The target is a DUF4180 domain-containing protein from Pseudomonadota.

Target sequence: MMNITIASEHGLIIHDRTQVEDAISLCWGADGLLLTENDVGHDFFRLESGVAGELLQKLVNYGVKTAFVCHNPSAYGQRFSELASELSTHPQVRFFRAAHDATDWLHADGTSA

Starting antibody Fv, numbered sequentially along each chain (H: marks heavy-chain residues, L: marks light-chain residues, and target residues have no prefix): VH: QVQLQESGPGLVKPSETLSLTCTVSGFLPSYEPTHWVRQAPGKGLEWLGVIDFRGNTEYNTPFTSRLTISVDTSKNQFSLKLSSVTAADTAVYYCARSNSGALIHWGQGTLVTVSS VL: EIVLTQSPDFQSVTPKEKVTITCRASQSDDLILHWYQQKPDQSPKLLIKHASTLESGIPSRFSGSGSGTDFTLTINSLEAEDAATYYCQQADGFIFTFGQGTKLEIK

A model of the two together, with the target as the first chain:
């Protein structure tokens, strides 16, 4: 049984790199994490801030299967859109445009791609 | 506003179990776990362990065989049990809540003396 | 296991002087480090988080700096009320470590 943390249910909004540790604390003991664009602040989308890189890398390091839902990645600029495309098939951290696709992937047992 | 208050017996006999309760009033976010920290008289702060809202724990290595931290979320209460105490366990015991890796709110502390 | 070593252990200081306290980590250069003040018979109080971010309500005479393994707490113009013990603390995932403390007394 997959224990998925849905970030929006817990009221955490990750504005800067200092709050990455709060996301990890929220996922302690969880199998997966669902993030949406409403769960992150402006600096997540500004890749030079390091917020997205640090968050995603730590989630991978802690083994937390993570889905990020963003309806229109290009609205946040070319570099973010390229990141979203690169991670659309990543095995541990994956970007989705639709929430139900993210939910389906998070609950998958790893036997299908 | 969150307040934390430690409670329990002030005197414990050697070889017995020290048992403390931390009561939290106010809202406690799921991502702000509760820690126990102690301070022997005239000494520095010593981190004991942490517990989250799901009951996940980590303990400081010297205490892994003697320390149990637990939570009763229906009462917003966190408990500490330290078994087989000696005089070296005489200390002020604090509970504290963390956010972003820092201990942002601390209880007032409670002195526990281990003495026959 | 990460050990935090503070310097000095103790310092007797004159009001209005600049005071510098250091905290050095035994390893790892991406530490998240915080500073606490503890006055006699009181609980510790968070002063600075993430090396340099001053907590709300803390006087601007306090500042923090550093990265990697070397961190500094500075009190630019010491006041009598700053007589206290100061601790650094790091977080490594869910495991916390404190420095041994630095006690400041007023001459």

All structures and binding outcomes here are predicted, not measured.

Round 1. H:N56, in CDR-H2, lies against target W28 and hydrogen-bonds to its backbone. Is H:N56I a neutral change for binding?

Result: No, it is predicted to be highly detrimental, and the starting design remains the parent sequence. No reliable pose emerges. Isoleucine's side chain cannot form the hydrogen bond, on which this version of the loop may depend.

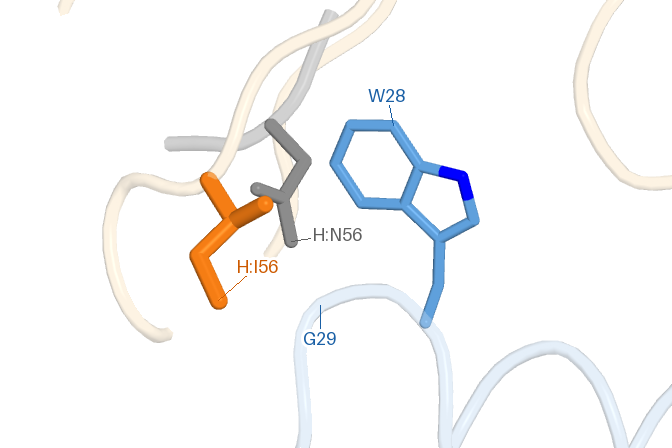
H:N56I, with the old side chain in gray, the new one in orange, and target W28 and G29 in blue. Dashes in these pictures mark polar contacts in a single prediction; only those that persist from model to model count as bonds in the text.

Round 2. H:Y31, in CDR-H1, rests on L12, D22 and L26, while H:T57 only grazes W28. Is H:Y31T with H:T57F a gain or a loss?

Result: Seemingly a large loss in predicted binding. The variant cannot be placed on the target with confidence. Threonine may be too small to replace the tyrosine ring, but the effects of the two mutations are not separated here.

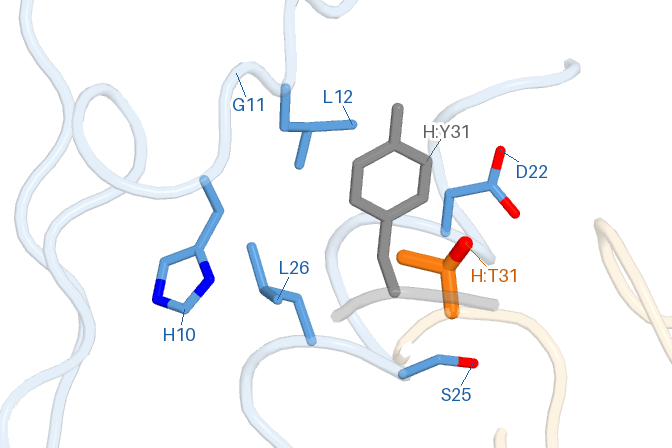
H:Y31T with nearby target residues, including L12, D22 and L26.

Round 3. H:P33 brushes S25, and H:S100, in CDR-H3, hydrogen-bonds to D22 and the T18 backbone. What is the likely effect of H:P33T with H:S100Y?

Result: Likely a large loss in binding, with no dependable model of the complex. A bulky tyrosine probably cannot reproduce serine's close hydrogen bonds to the target helix, though H:P33T may also contribute.

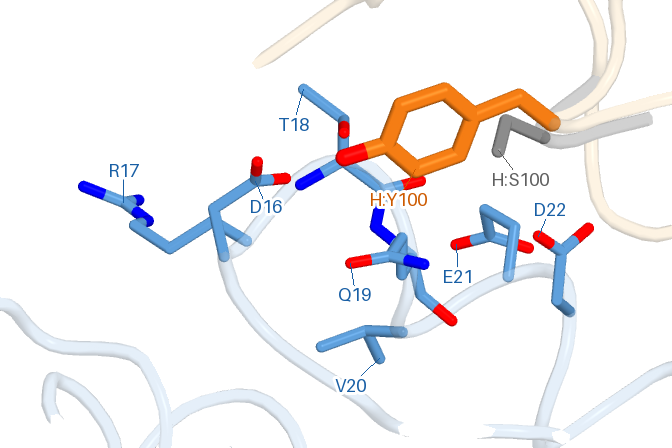
H:S100Y laid onto the parent's pose, beside target residues D16 through D22.

Round 4. H:N56 contacts W28 and bonds to its backbone, while H:N99, in CDR-H3, just reaches D22. Does H:N56L with H:N99R damage the interface?

Result: Yes, predicted binding suffers greatly, and the pose is again uncertain. Leucine, like isoleucine, lacks the hydrogen-bonding amide, which makes it a plausible cause. The pair does not reveal what arginine does alone.

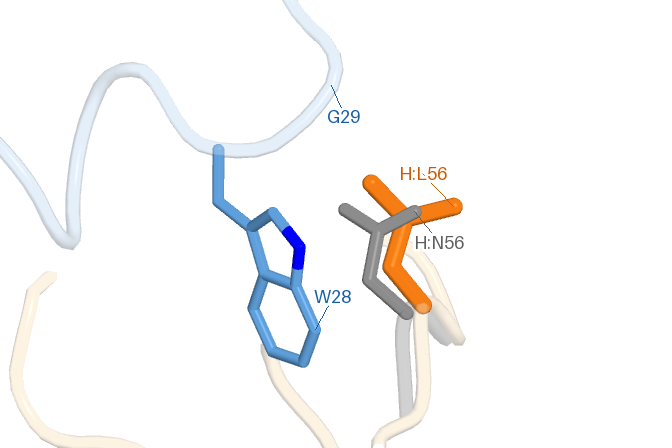
H:N56L beside target W28 and G29.

Round 5. H:D52, in CDR-H2, sits against W28. Does the H:D52N variant bind more tightly or more loosely than the parent sequence?

Result: More tightly, by prediction, and it becomes the parent sequence. H:N52 keeps the packing and hydrogen-bonds to the W28 backbone, while H:N56 gives up its own bond there and H:F53 gains contact with L26. Asparagine can donate a hydrogen bond and avoids placing a charge against the indole ring, either of which could explain the gain.

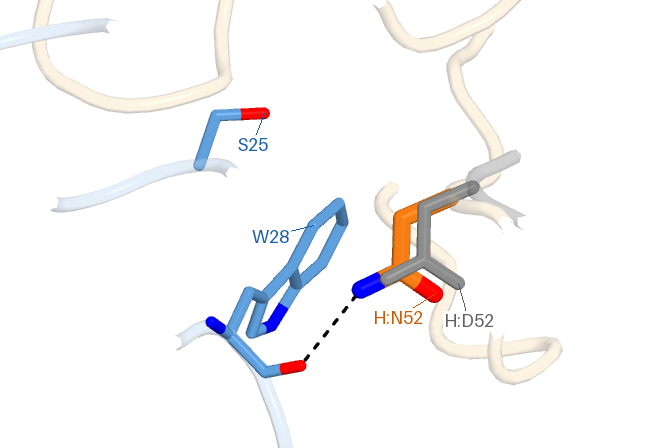
H:D52N beside target S25 and W28.

Round 6. H:N52 now meets W28 through both packing and a hydrogen bond. Is H:N52P a neutral change?

Result: No, it is computed to be strongly detrimental, leaving no trustworthy pose. Proline removes the amide and restricts the backbone, so it may also distort CDR-H2.

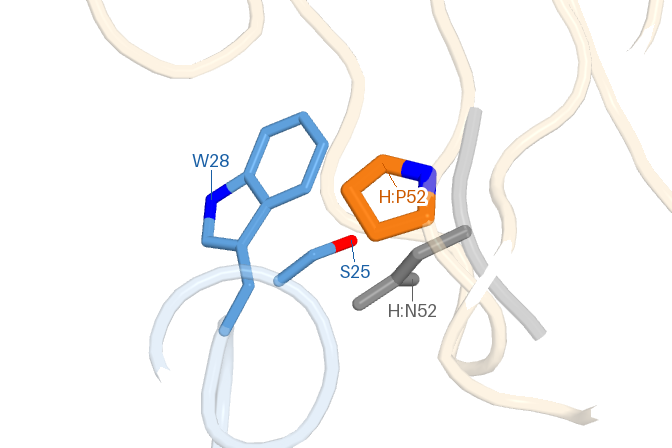
H:N52P laid onto the parent's pose, near target S25 and W28.

Round 7. H:P33, in CDR-H1, lightly touches S25, and L:A91, in CDR-L3, has no consistent target contact. Is H:P33L with L:A91S a gain or a loss?

Result: Seemingly a large gain in predicted binding, and both mutations enter the parent sequence. H:L33 nestles against S25 and W28, whereas L:S91 still makes no steady contact. Leucine's longer nonpolar reach is a plausible explanation, but this round alone cannot divide the credit.

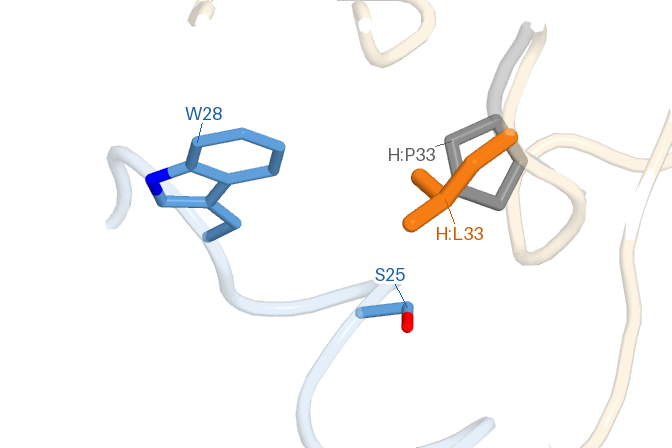
H:P33L beside target S25 and W28.

Round 8. H:R54, in CDR-H2, hydrogen-bonds to T5 and to the backbones of L26 and W28. What is the likely effect of H:R54V?

Result: Likely a loss in binding. H:V54 merely skims W28, and a contact gained between L:F94 and I24 does not compensate. This position appears to need arginine's length and hydrogen-bond donors.

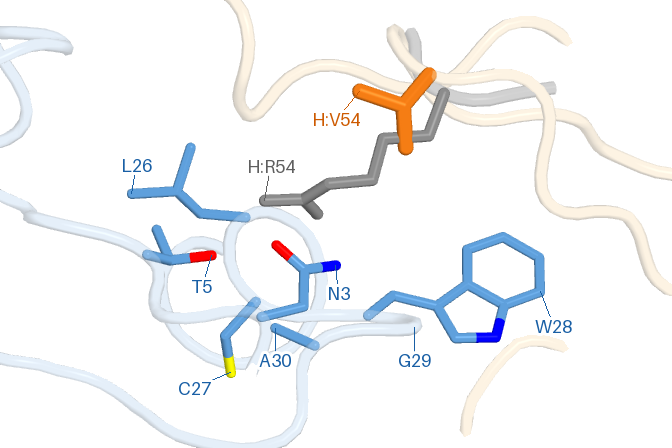
H:R54V with nearby target residues, including T5, L26 and W28.

Round 9. H:N56 still leans on W28, now without a hydrogen bond. Does H:N56D damage the interface?

Result: Yes, predicted binding suffers. H:D56 stays against W28, but H:F53 loses its contact with L26. As at heavy-chain position 52, aspartate fares worse than asparagine, suggesting that negative charge is unwelcome at these two sites.

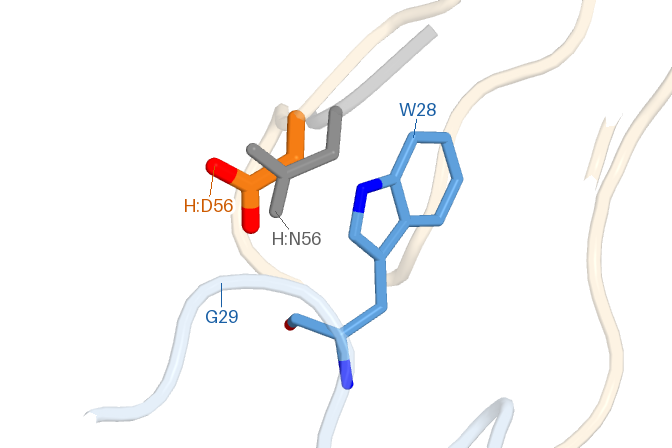
H:N56D beside target W28 and G29.

Round 10. H:N56 contacts W28, and L:F94, in CDR-L3, covers S25 and W28. Does the variant with H:N56I and L:F94I bind more tightly or more loosely than the parent sequence?

Result: More loosely, in the prediction. Both isoleucines touch W28 and the L:D92 backbone gains a hydrogen bond to Y62, but L:I94 does not cover S25. Branched side chains may fit this surface less well than a flat amide or ring, and either mutation could be responsible.

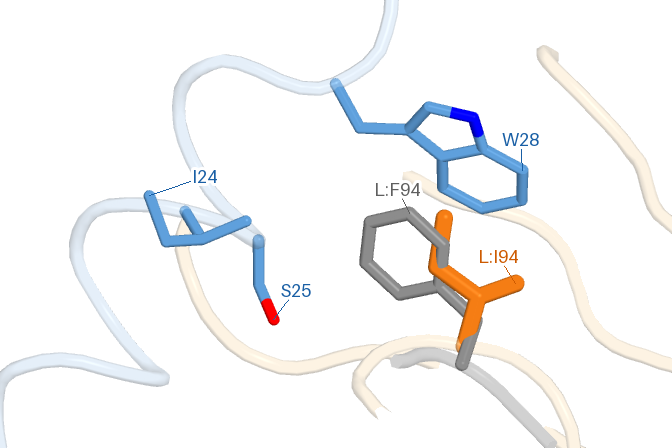
L:F94I beside target I24, S25 and W28.

Round 11. L:S91 makes no lasting contact with the target. Is the reversion L:S91A a neutral change?

Result: Yes, it is predicted to be about neutral, and the parent sequence keeps serine. Alanine also has no steady contact, although L:F94 picks up I24. Because this variant retains H:L33, it points to H:P33L as the source of the gain in round 7.

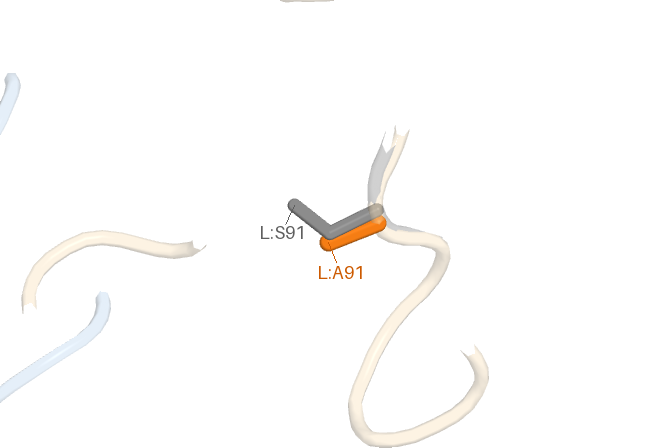
L:S91A, with no target residue close enough to be drawn.

Round 12. H:Y31 spans L12, D22 and L26, and H:V50, in CDR-H2, abuts W28. Is H:Y31N with H:V50W a gain or a loss?

Result: Seemingly a large loss in modelled binding. H:N31 makes only glancing contacts. H:W50 lies against W28, but H:L33 and H:N52 no longer do, and H:R54 loses its bond to the L26 backbone. New hydrogen bonds join H:N52 to the S25 backbone and H:R54 to N3, while L:D30 approaches the similarly charged target E54. Crowding around W28 and removal of the tyrosine ring may both matter.

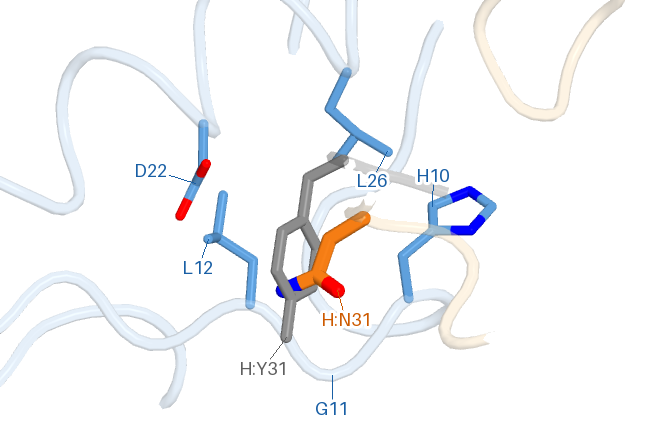
H:Y31N with nearby target residues, including H10, L12, D22 and L26.

Round 13. H:N56 rests its small amide against W28. What is the likely effect of H:N56W?

Result: Likely no real change in predicted binding, so asparagine stays. H:W56 contacts both W28 and G29. With H:N52 supplying the backbone hydrogen bond, this site seems to tolerate a large ring without benefiting from it.

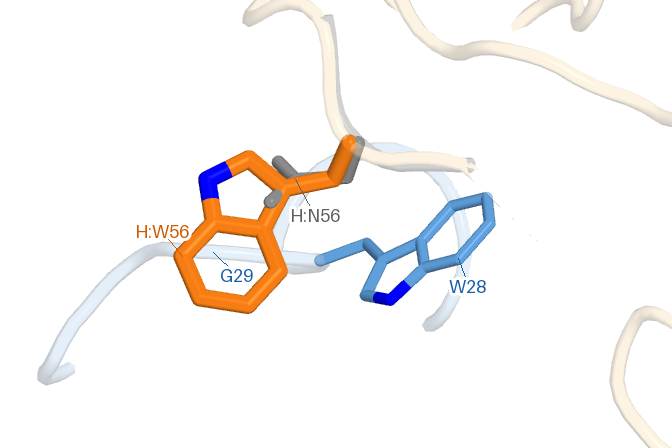
H:N56W beside target W28 and G29.

Round 14. H:L33 fits against S25 and W28, and L:H50, in CDR-L2, meets T18. Does H:L33Q with L:H50P damage the interface?

Result: Yes, binding is expected to suffer badly. H:Q33 contacts and hydrogen-bonds to S25 but loses W28. L:P50 still touches T18, joined by H:S100 and L:I32, and the L:D30 backbone bonds to R17. However, H:S100 loses its side-chain hydrogen bonds to D22 and the T18 backbone. The lost interactions apparently outweigh the new ones, though neither mutation can be singled out.

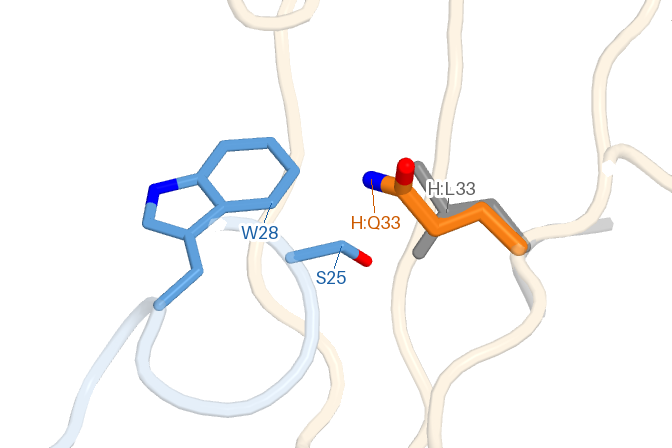
H:L33Q beside target S25 and W28.

Round 15. H:N99 makes only slight contact with D22. Does the H:N99R variant bind more tightly or more loosely than the parent sequence?

Result: More tightly, as modelled, and it becomes the parent sequence. H:R99 still only grazes D22, while L:F94 gains I24 and H:Y31 loses L26. These contacts do not explain the gain, though attraction to the acidic E21 and D22 might. The result also casts more suspicion on H:N56L in round 4, albeit in a different parent sequence.

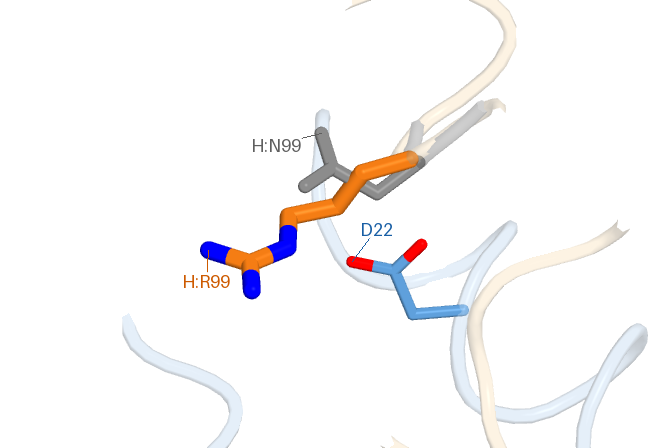
H:N99R beside target D22.

Round 16. H:Y31 now lies across L12 and D22. Is H:Y31V a neutral change?

Result: No, it is predicted to be detrimental. H:V31 contacts D22 and L26 but misses L12, while H:R99 settles against D22. Tyrosine's reach toward L12 seems useful, consistent with the earlier paired mutations that shrink this side chain.

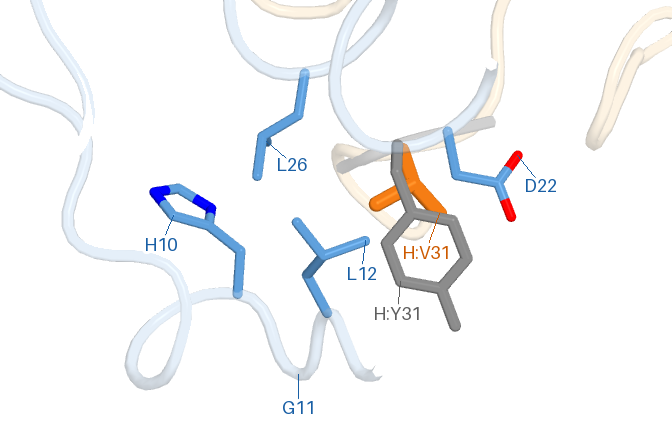
H:Y31V with nearby target residues, including L12, D22 and L26.

Round 17. H:L33 touches both S25 and W28. Is H:L33V a gain or a loss?

Result: Seemingly a loss in computed binding. H:V33 only brushes S25, although the L:G93 backbone gains a hydrogen bond to Y62. Like the original proline, valine is probably too short to reach W28, so being nonpolar is not enough.

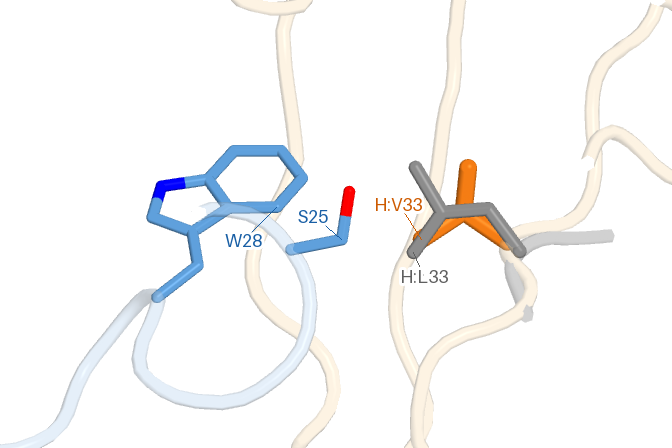
H:L33V beside target S25 and W28.

Round 18. H:T57, in CDR-H2, has only marginal contact with W28. What is the likely effect of H:T57F?

Result: Likely no real change in predicted binding, so threonine stays. H:F57 also scarcely reaches W28, and H:Y31 regains L26. The site appears peripheral, which suggests that H:Y31T is the costly mutation in round 2, although the parent sequence differs.

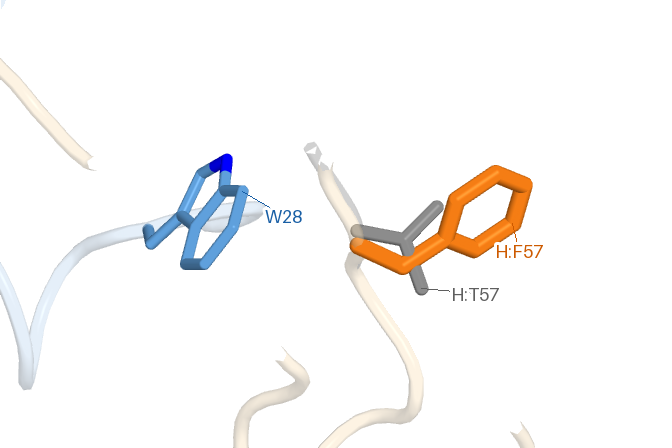
H:T57F beside target W28.

The best design overall comes from round 15. It carries H:P33L, H:D52N, H:N99R and L:A91S, has a confidently modelled interface, and is predicted to bind far better than the start.

Final sequence: VH: QVQLQESGPGLVKPSETLSLTCTVSGFLPSYELTHWVRQAPGKGLEWLGVINFRGNTEYNTPFTSRLTISVDTSKNQFSLKLSSVTAADTAVYYCARSRSGALIHWGQGTLVTVSS VL: EIVLTQSPDFQSVTPKEKVTITCRASQSDDLILHWYQQKPDQSPKLLIKHASTLESGIPSRFSGSGSGTDFTLTINSLEAEDAATYYCQQSDGFIFTFGQGTKLEIK

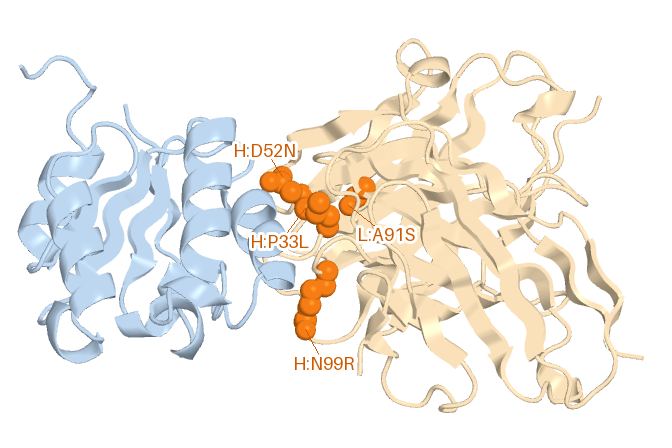
The whole final complex, with the target in pale blue, the binder in pale orange, and side chains that differ from the start as orange spheres.

The predictions favor a binder that surrounds target W28 and hydrogen-bonds to the nearby backbone. H:L33 supplies a nonpolar side chain long enough to reach W28, H:N52 a neutral hydrogen-bond donor, and H:R54 a long donor linking T5 with the L26 and W28 backbones. H:V50, H:N56, H:E58 and L:F94 complete the enclosure, though the preferences for H:V50 and L:F94 rest only on paired mutations and H:E58 is untested.

Around target D22, the predictions favor the large aromatic H:Y31, which extends to L12, and the positively charged H:R99. They probably also favor the small hydroxyl side chain of H:S100, which bonds to T18 and D22.

They argue against shortening H:Y31, H:L33 or H:R54, placing aspartate at heavy-chain position 52 or 56, and putting proline at position 52. Branched nonpolar residues at heavy-chain position 56 also look risky, especially when that position supplies the hydrogen bond to W28. Extra aromatic bulk at heavy-chain position 56 or 57 is tolerated once H:N52 and H:L33 are in place, but brings no predicted gain.